Changing a minibinder against cyclic pyranopterin monophosphate synthase

The target is cyclic pyranopterin monophosphate synthase from Acidobacteriota.

Target sequence: MTLTHLDPEGRPRMVDVSAKAPTRRRAVAAGYLALCPECAEALATGGGPKGDPWSTARIAAVLGAKRTGDLIPLAHPLPLEAVTVEHRFDPALRRAWLRAEVSLEGRTGVEMEALTAVSVGLLALYDMLKAVSHRMEVGPVRLLLKEGGRRGRIQEAWEDCPWQE

Starting binder: GATPEQIERFRRDLLEADREVRAAQGSSSSPLAPLIASSRLRTGREVMEAIDALAREYGIPIQDAQRVVVDNEPDLDAVGYLLALRQ

Folding the sequences together gives this model.
């Protein structure tokens, strides 16, 4: 007989076969790249032979969400159904914002996928702008919304964030 | 320079490819599944190169092709699939 787990008293316990019912899982994350004046100016003018920096970052974010299981050791690969990425540029505060919303029907939350999407997208923006200057700061990145789990909807306000959840 | 008609043609074809990719995900017997699987892109570089190739195929600037892709939010498998259909 192969035992899979022990309880806190050291007694054998069966693997919990009471699978959670699949539910609609949704998570939203946002964050920004803080820009020096030169990088903010470069981003505002956009474009170039490599294309649109914002589109590149949004594609990177989608891929980041989809590859989270390859990157975060305790995250399982998930068949994501929707990944939506939005951007906002705040030239006054020199902040390049990304927002990622991830959803699927499943038994595991997708908050790590949303956080990874934003993080990877912001790194892609950094990469596009670093020829101008490295004076940029990645983050903060925050989870704004998680829903569909046993705790229901978990929501965090972020006063600076240009999106309301 | 691209005309609005060239950009719209790309958008329409991309959205049709997306519908076909998503439909194949709902059916294990789809006749399109082998081509979709064989055209799947694995890396960010491959995705960006495929968009660049589609931009040249449709005669539109790379920035416009990139924006069409991100604004319409297709399954990115549709990008590889559409490129395979055009070649």

Every structure and every change in binding described here comes from computer prediction, with nothing measured at the bench.

Round 1. Q: What does p.Ser27Asp + p.Glu49Asp do to the starting binder, our first reference? A: Predicted affinity stays about level. Binder positions 27, in a loop, and 49, in helix 3, have no lasting contact with the target before or after, which probably explains the indifference. Neither change is kept.

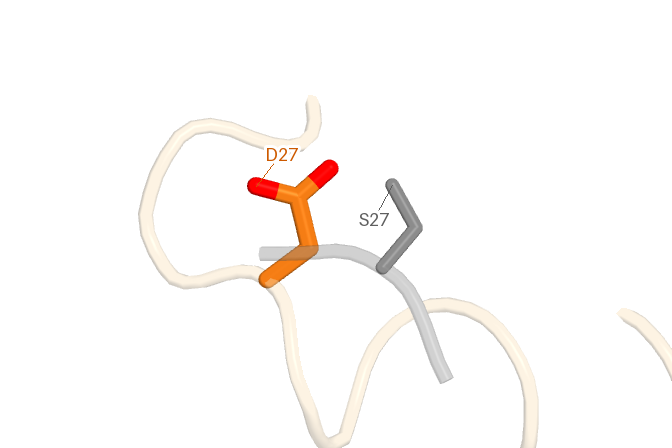
Binder change p.Ser27Asp, with the old side chain gray and the new one orange; target residues, blue in these close-ups, are too distant to appear here. These views use one predicted model apiece and draw its polar contacts as dashes; the discussion ignores those that don't recur across predictions.

Round 2. Q: How does p.Ile60Val + p.Ile62Phe + p.Gln63Ala fare? A: It outperforms in silico and becomes the reference. In binder helix 4, Phe62 rests against the target's Lys50 and Gly51, which isoleucine only grazed, while Ala63 retains glutamine's contacts with target Gly51 and Asp52. Binder Gln66 gains contact with target Ser55 and a hydrogen bond to Thr56. Loop position 60 stays off the interface. A flat ring beside a small residue may fit this glycine-rich target loop well, since glycine leaves its backbone exposed.

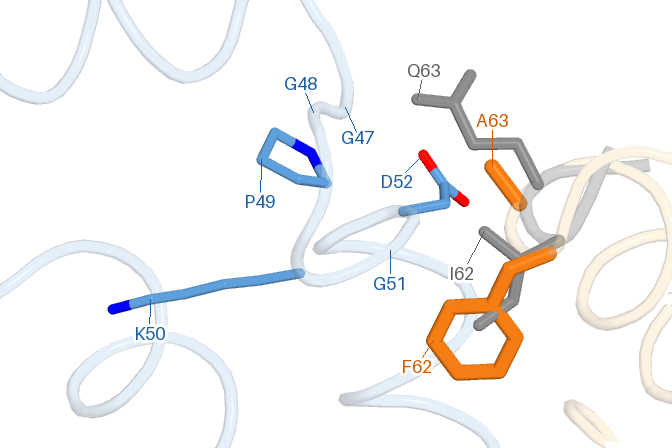
Changes p.Gln63Ala and p.Ile62Phe beside the target loop from Gly47 to Asp52.

Round 3. Q: What follows from p.Gly44Val + p.Ala63Lys? A: Predicted affinity falls sharply, so the reference stands. In binder helix 3, Val44 presses on target Ala60 and Leu63, where glycine only brushed Leu63, and Val47 gains target Ile59. However, binder Lys63 loses alanine's contact with target Asp52, and binder Arg67 stops lying against that aspartate too. Either larger side chain might nudge the binder out of its fit.

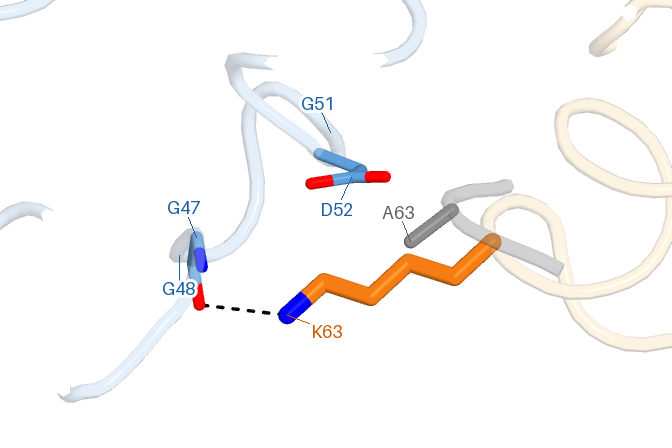
Change p.Ala63Lys with target Gly47, Gly48, Gly51 and Asp52.

Round 4. Q: And p.Arg67Ala + p.Asp71Val + p.Leu76Phe? A: This variant is predicted to bind far more weakly and is dropped. Two salt bridges from binder helix 4 disappear, Arg67 to target Asp52 and Asp71 to target Arg58, as does the hydrogen bond from the binder's Val70 backbone to Arg58. In helix 5, Phe76 adds target Ile59 to leucine's partners, Val62 and Leu63. The lost charge pairs are a likely cost, though the ring could contribute.

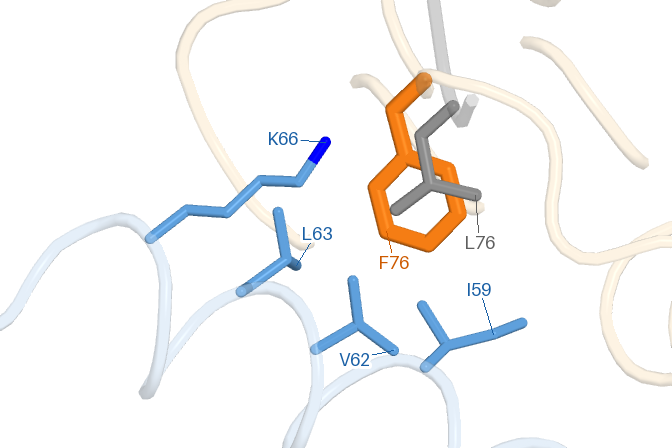
Change p.Leu76Phe near target Ile59, Val62, Leu63 and Lys66.

Round 5. Q: What happens with p.Arg67Asp + p.Asp71Pro? A: It underperforms badly in silico and is discarded. Both salt bridges go again, this time with binder Leu76 unchanged, strengthening the case that the pair matters. Binder Asp67 merely skims target Ser55 and shares the charge of target Asp52, while Pro71 hardly reaches target Arg58 and may distort helix 4. Binder Met48 also lets go of target Thr56, and binder Ala63 of Gly51 and Asp52.

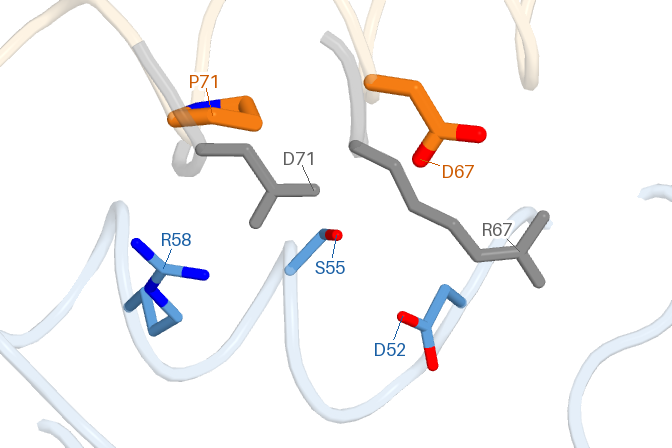
Changes p.Arg67Asp and p.Asp71Pro with target Asp52, Ser55 and Arg58.

Round 6. Q: What is the effect of p.Phe62Ile + p.Ala63Gln, which restores two starting residues? A: Predicted affinity falls, and the reference is retained. Binder Gln63 hydrogen-bonds to the backbone of target Gly48, but Ile62 only grazes the loop that phenylalanine covered. Binder Gln66 loses its contacts with target Ser55 and Thr56. Since binder Val60 is still present, the benefit in round 2 probably comes from Phe62, Ala63 or both.

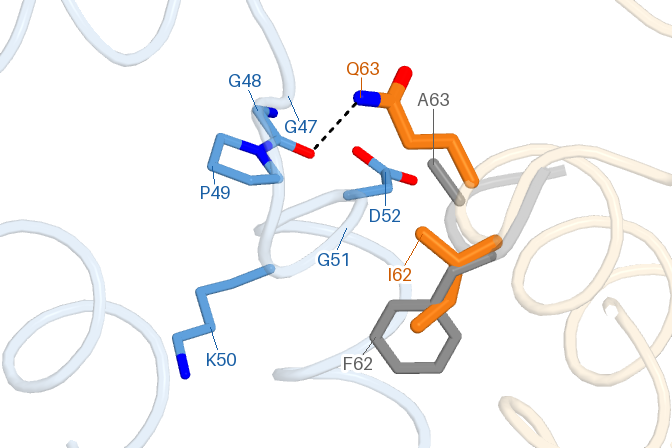
Changes p.Ala63Gln and p.Phe62Ile alongside target residues Gly47 to Asp52.

Round 7. Q: How does the binder respond to p.Ile51Ser + p.Gln66Asn? A: Modelled binding is much weaker, and both changes are rejected. No reliable bound arrangement emerges, so the new contacts are unknown. In the reference, binder Gln66 lies against target Gly51 and Ser55 and hydrogen-bonds to Thr56 and the Asp52 backbone. Asparagine, one carbon shorter, may not span that distance. Binder Ile51 only brushes target Ile59, but a polar serine there could unsettle helix 3.

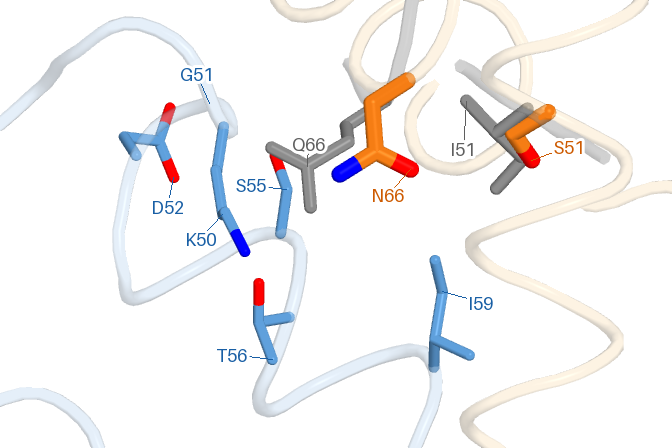
Changes p.Gln66Asn and p.Ile51Ser with target Asp52, Ser55, Thr56 and Ile59.

Round 8. Q: What comes of p.Arg9Ala + p.Leu41Pro? A: Predicted affinity rises, making this the new reference. Neither binder position, 9 in helix 1 or 41 in a loop, holds a steady target contact in either version, so the contacts do not explain the gain. Proline might stiffen the loop, but that is conjecture.

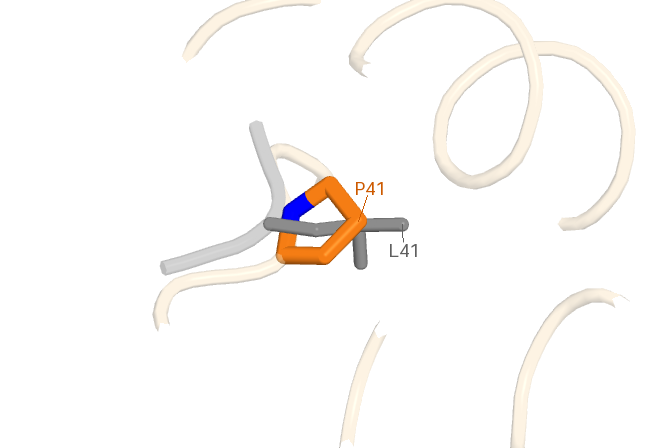
Change p.Leu41Pro, with no target residue near enough to draw.

Round 9. Q: Where does p.Ile51Val + p.Gln66Gly leave the design? A: The binder is predicted to bind much more weakly, and the reference holds. Binder Val51 skims target Ile59 just as isoleucine does, whereas Gly66 has no side chain to make glutamine's hydrogen bonds. Binder Ala63 also loses target Gly51, and the Val70 backbone loses its bond to target Arg58. With the change at 51 so mild, removing the glutamine is the likelier cause.

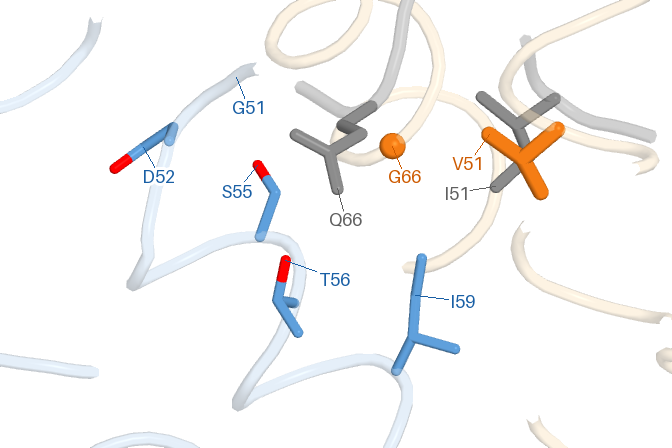
Changes p.Gln66Gly and p.Ile51Val with target Gly51, Asp52, Ser55, Thr56 and Ile59.

Round 10. Q: What about p.Ala63Phe + p.Glu73Asp + p.Leu76Trp? A: It underperforms by a wide margin in silico and is set aside. Binder Phe63 trades target Gly51 for Gly47, and the shorter Asp73, in a loop, loses glutamate's hydrogen bond to target Thr84. Binder Trp76 and Val47 gain target Ile59 while binder Met48 loses it, and the bond from the binder's Val70 backbone to target Arg58 breaks. Two bulky rings may shift the fit, but no single change is isolated.

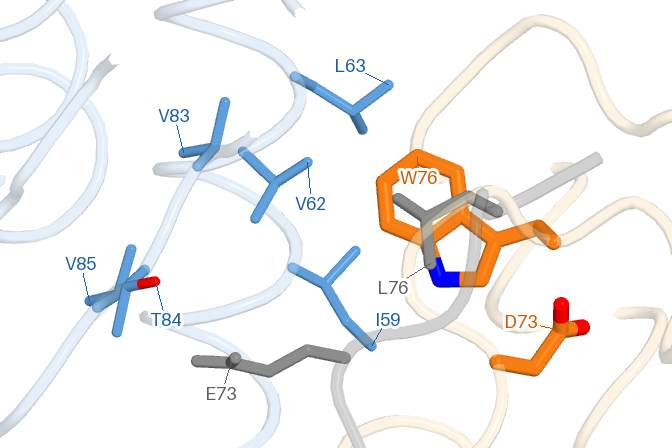
Changes p.Leu76Trp and p.Glu73Asp with target Ile59, Val62, Leu63 and Thr84.

Round 11. Q: How does p.Val70Met + p.Pro74Ile compare? A: It is predicted to bind more tightly and takes over as the reference. Binder Met70 meets the same target residues as valine, Ser55, Arg58 and Ile59, though without the backbone hydrogen bond, which therefore seems dispensable. Binder Val47 replaces Met48 against target Ile59, and binder Glu73 loosens from target Thr84. Flexible methionine may mould better to the target helix, although Ile74, with no steady target contact, could help by reshaping its loop.

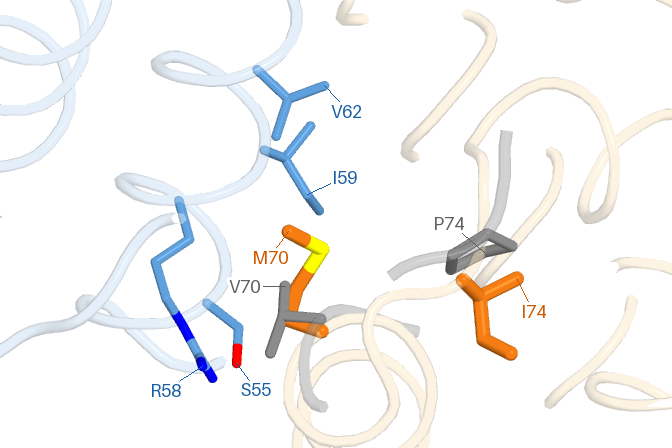
Changes p.Val70Met and p.Pro74Ile with target Ser55, Arg58, Ile59 and Val62.

Round 12. Q: What does p.Ala63Phe + p.Glu73His + p.Leu76Tyr bring? A: Predicted affinity drops steeply, and nothing is carried forward. New hydrogen bonds do form, from binder Tyr76 to the target's Ile59 backbone and from the binder's Met70 backbone to target Arg58. Binder His73, like glutamate, scarcely meets target Thr84. But binder Phe63 again swaps target Gly51 for Gly47, and binder Arg67 no longer nestles against target Asp52. Crowding at 63 or 76 plausibly outweighs the added bonds.

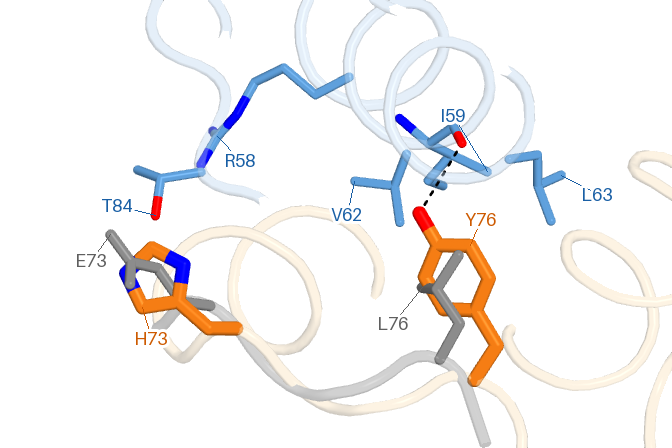
Changes p.Leu76Tyr and p.Glu73His with target Arg58, Ile59, Val62, Leu63 and Thr84.

Round 13. Q: What results from p.Met48Asp + p.Gln66Trp? A: The variant heavily underperforms in silico, leaving the reference in place. Its position on the target is too uncertain to assign contacts. In the reference, both binder residues meet target Thr56. Aspartate puts a charge where methionine offers nonpolar surface, and tryptophan is probably too large to reproduce glutamine's hydrogen bonds.

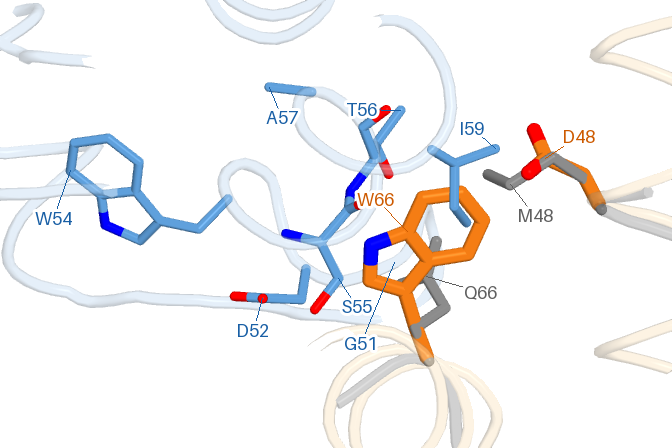
Changes p.Gln66Trp and p.Met48Asp, overlaid on the reference's pose, with target Asp52, Trp54, Ser55, Thr56 and Ile59.

Round 14. Q: How does p.Val47Leu + p.Gln66Arg + p.Glu73Tyr perform? A: Much weaker binding is predicted, and the changes are abandoned. The complex again lacks a dependable arrangement. In the reference, binder Val47 sits against target Ile59, and Glu73 only grazes target Thr84. Losing binder Gln66 is the leading suspect: arginine is longer, and its side chain donates hydrogen bonds but cannot accept them as an amide does.

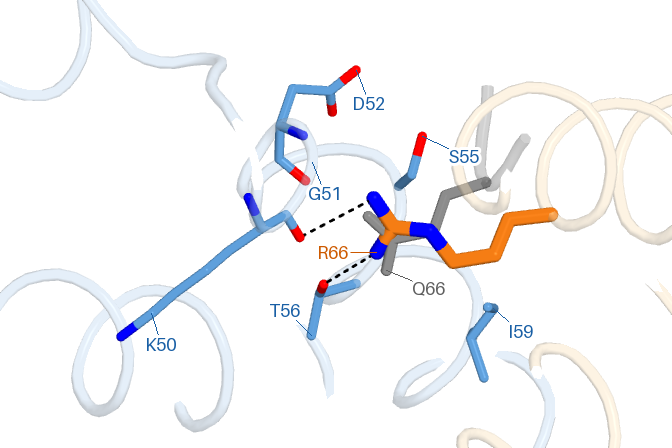
Change p.Gln66Arg with target Lys50, Gly51, Asp52, Ser55, Thr56 and Ile59.

Round 15. Q: What do we get from p.Met70Trp + p.Glu73Gln? A: A large fall in predicted affinity, so the reference stays. Binder Trp70 keeps target Ser55 and Arg58 but leaves Ile59 for Val85, while Gln73 makes only glancing contacts. Binder Leu76 picks up target Ile59, yet the salt bridge from binder Asp71 to target Arg58 breaks. The rigid ring may disrupt that pairing where methionine bends to fit.

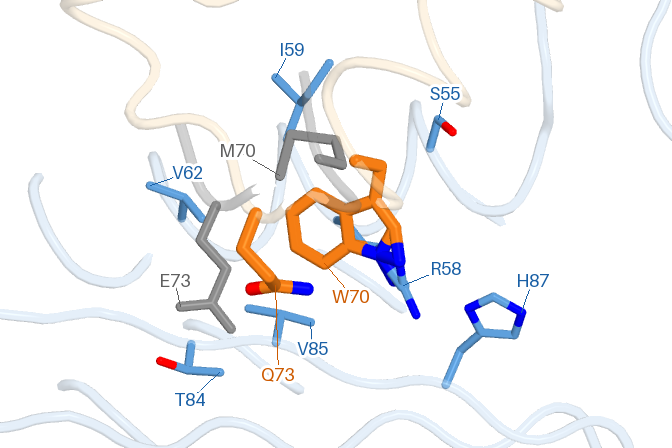
Changes p.Met70Trp and p.Glu73Gln with target Ser55, Arg58, Ile59, Thr84 and Val85.

Round 16. Q: What is the outcome of p.Glu73Tyr + p.Asp75Phe? A: It is predicted to bind more weakly and is not adopted. In the binder's loop, Tyr73 settles against target Thr84, and Phe75 meets target Glu81 and Ala82, whereas aspartate lightly touched target Lys66. The binder's Met70 backbone also bonds to target Arg58. However, binder Asp77 now lies near target Glu81. That repulsion, or the loss of negative charge near Lys66, may outweigh the added contact.

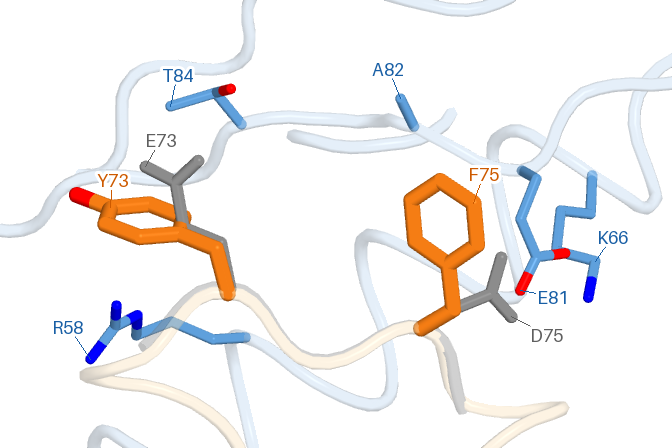
Changes p.Asp75Phe and p.Glu73Tyr with target Arg58, Lys66, Glu81, Ala82 and Thr84.

The best design is the reference from round 11, which combines the changes of rounds 2, 8 and 11. It is predicted to bind far more tightly than the starting binder, with a confidently modelled interface.

Final binder: GATPEQIEAFRRDLLEADREVRAAQGSSSSPLAPLIASSRPRTGREVMEAIDALAREYGVPFADAQRVVMDNEIDLDAVGYLLALRQ

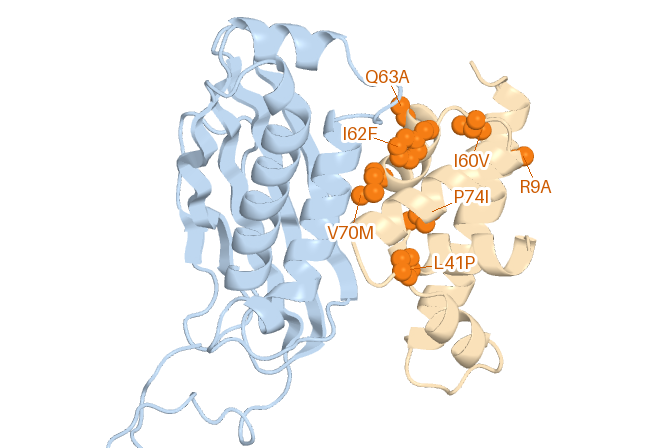
The whole final complex, with the target pale blue, the binder pale orange and side chains that differ from the start as orange spheres.

So what does this target want? The predictions favor a binder whose helix 4 carries most of the interface. Binder Gln66 supplies an amide that reaches target Thr56 and the Asp52 backbone, and binder Arg67 and Asp71 supply opposite charges for target Asp52 and Arg58. Against the target's glycine-rich loop, the favored pairing is aromatic Phe62 with small Ala63. A flexible nonpolar residue, binder Met70, suits target Ser55, Arg58 and Ile59. On the flanks, moderately sized nonpolar side chains complete the fit: binder Val47 on target Ile59, Met48 on Thr56, and Leu76 on Val62 and Leu63.

The predictions disfavor replacing binder Gln66, removing the salt bridges, enlarging Ala63, putting tryptophan at 70 or a ring at 76, and bringing acidic groups close to target Glu81. Because every round combines changes, these preferences are inferences, strongest where a pattern recurs. Extra contacts alone are a poor guide, since several variants gain them while predicted affinity falls.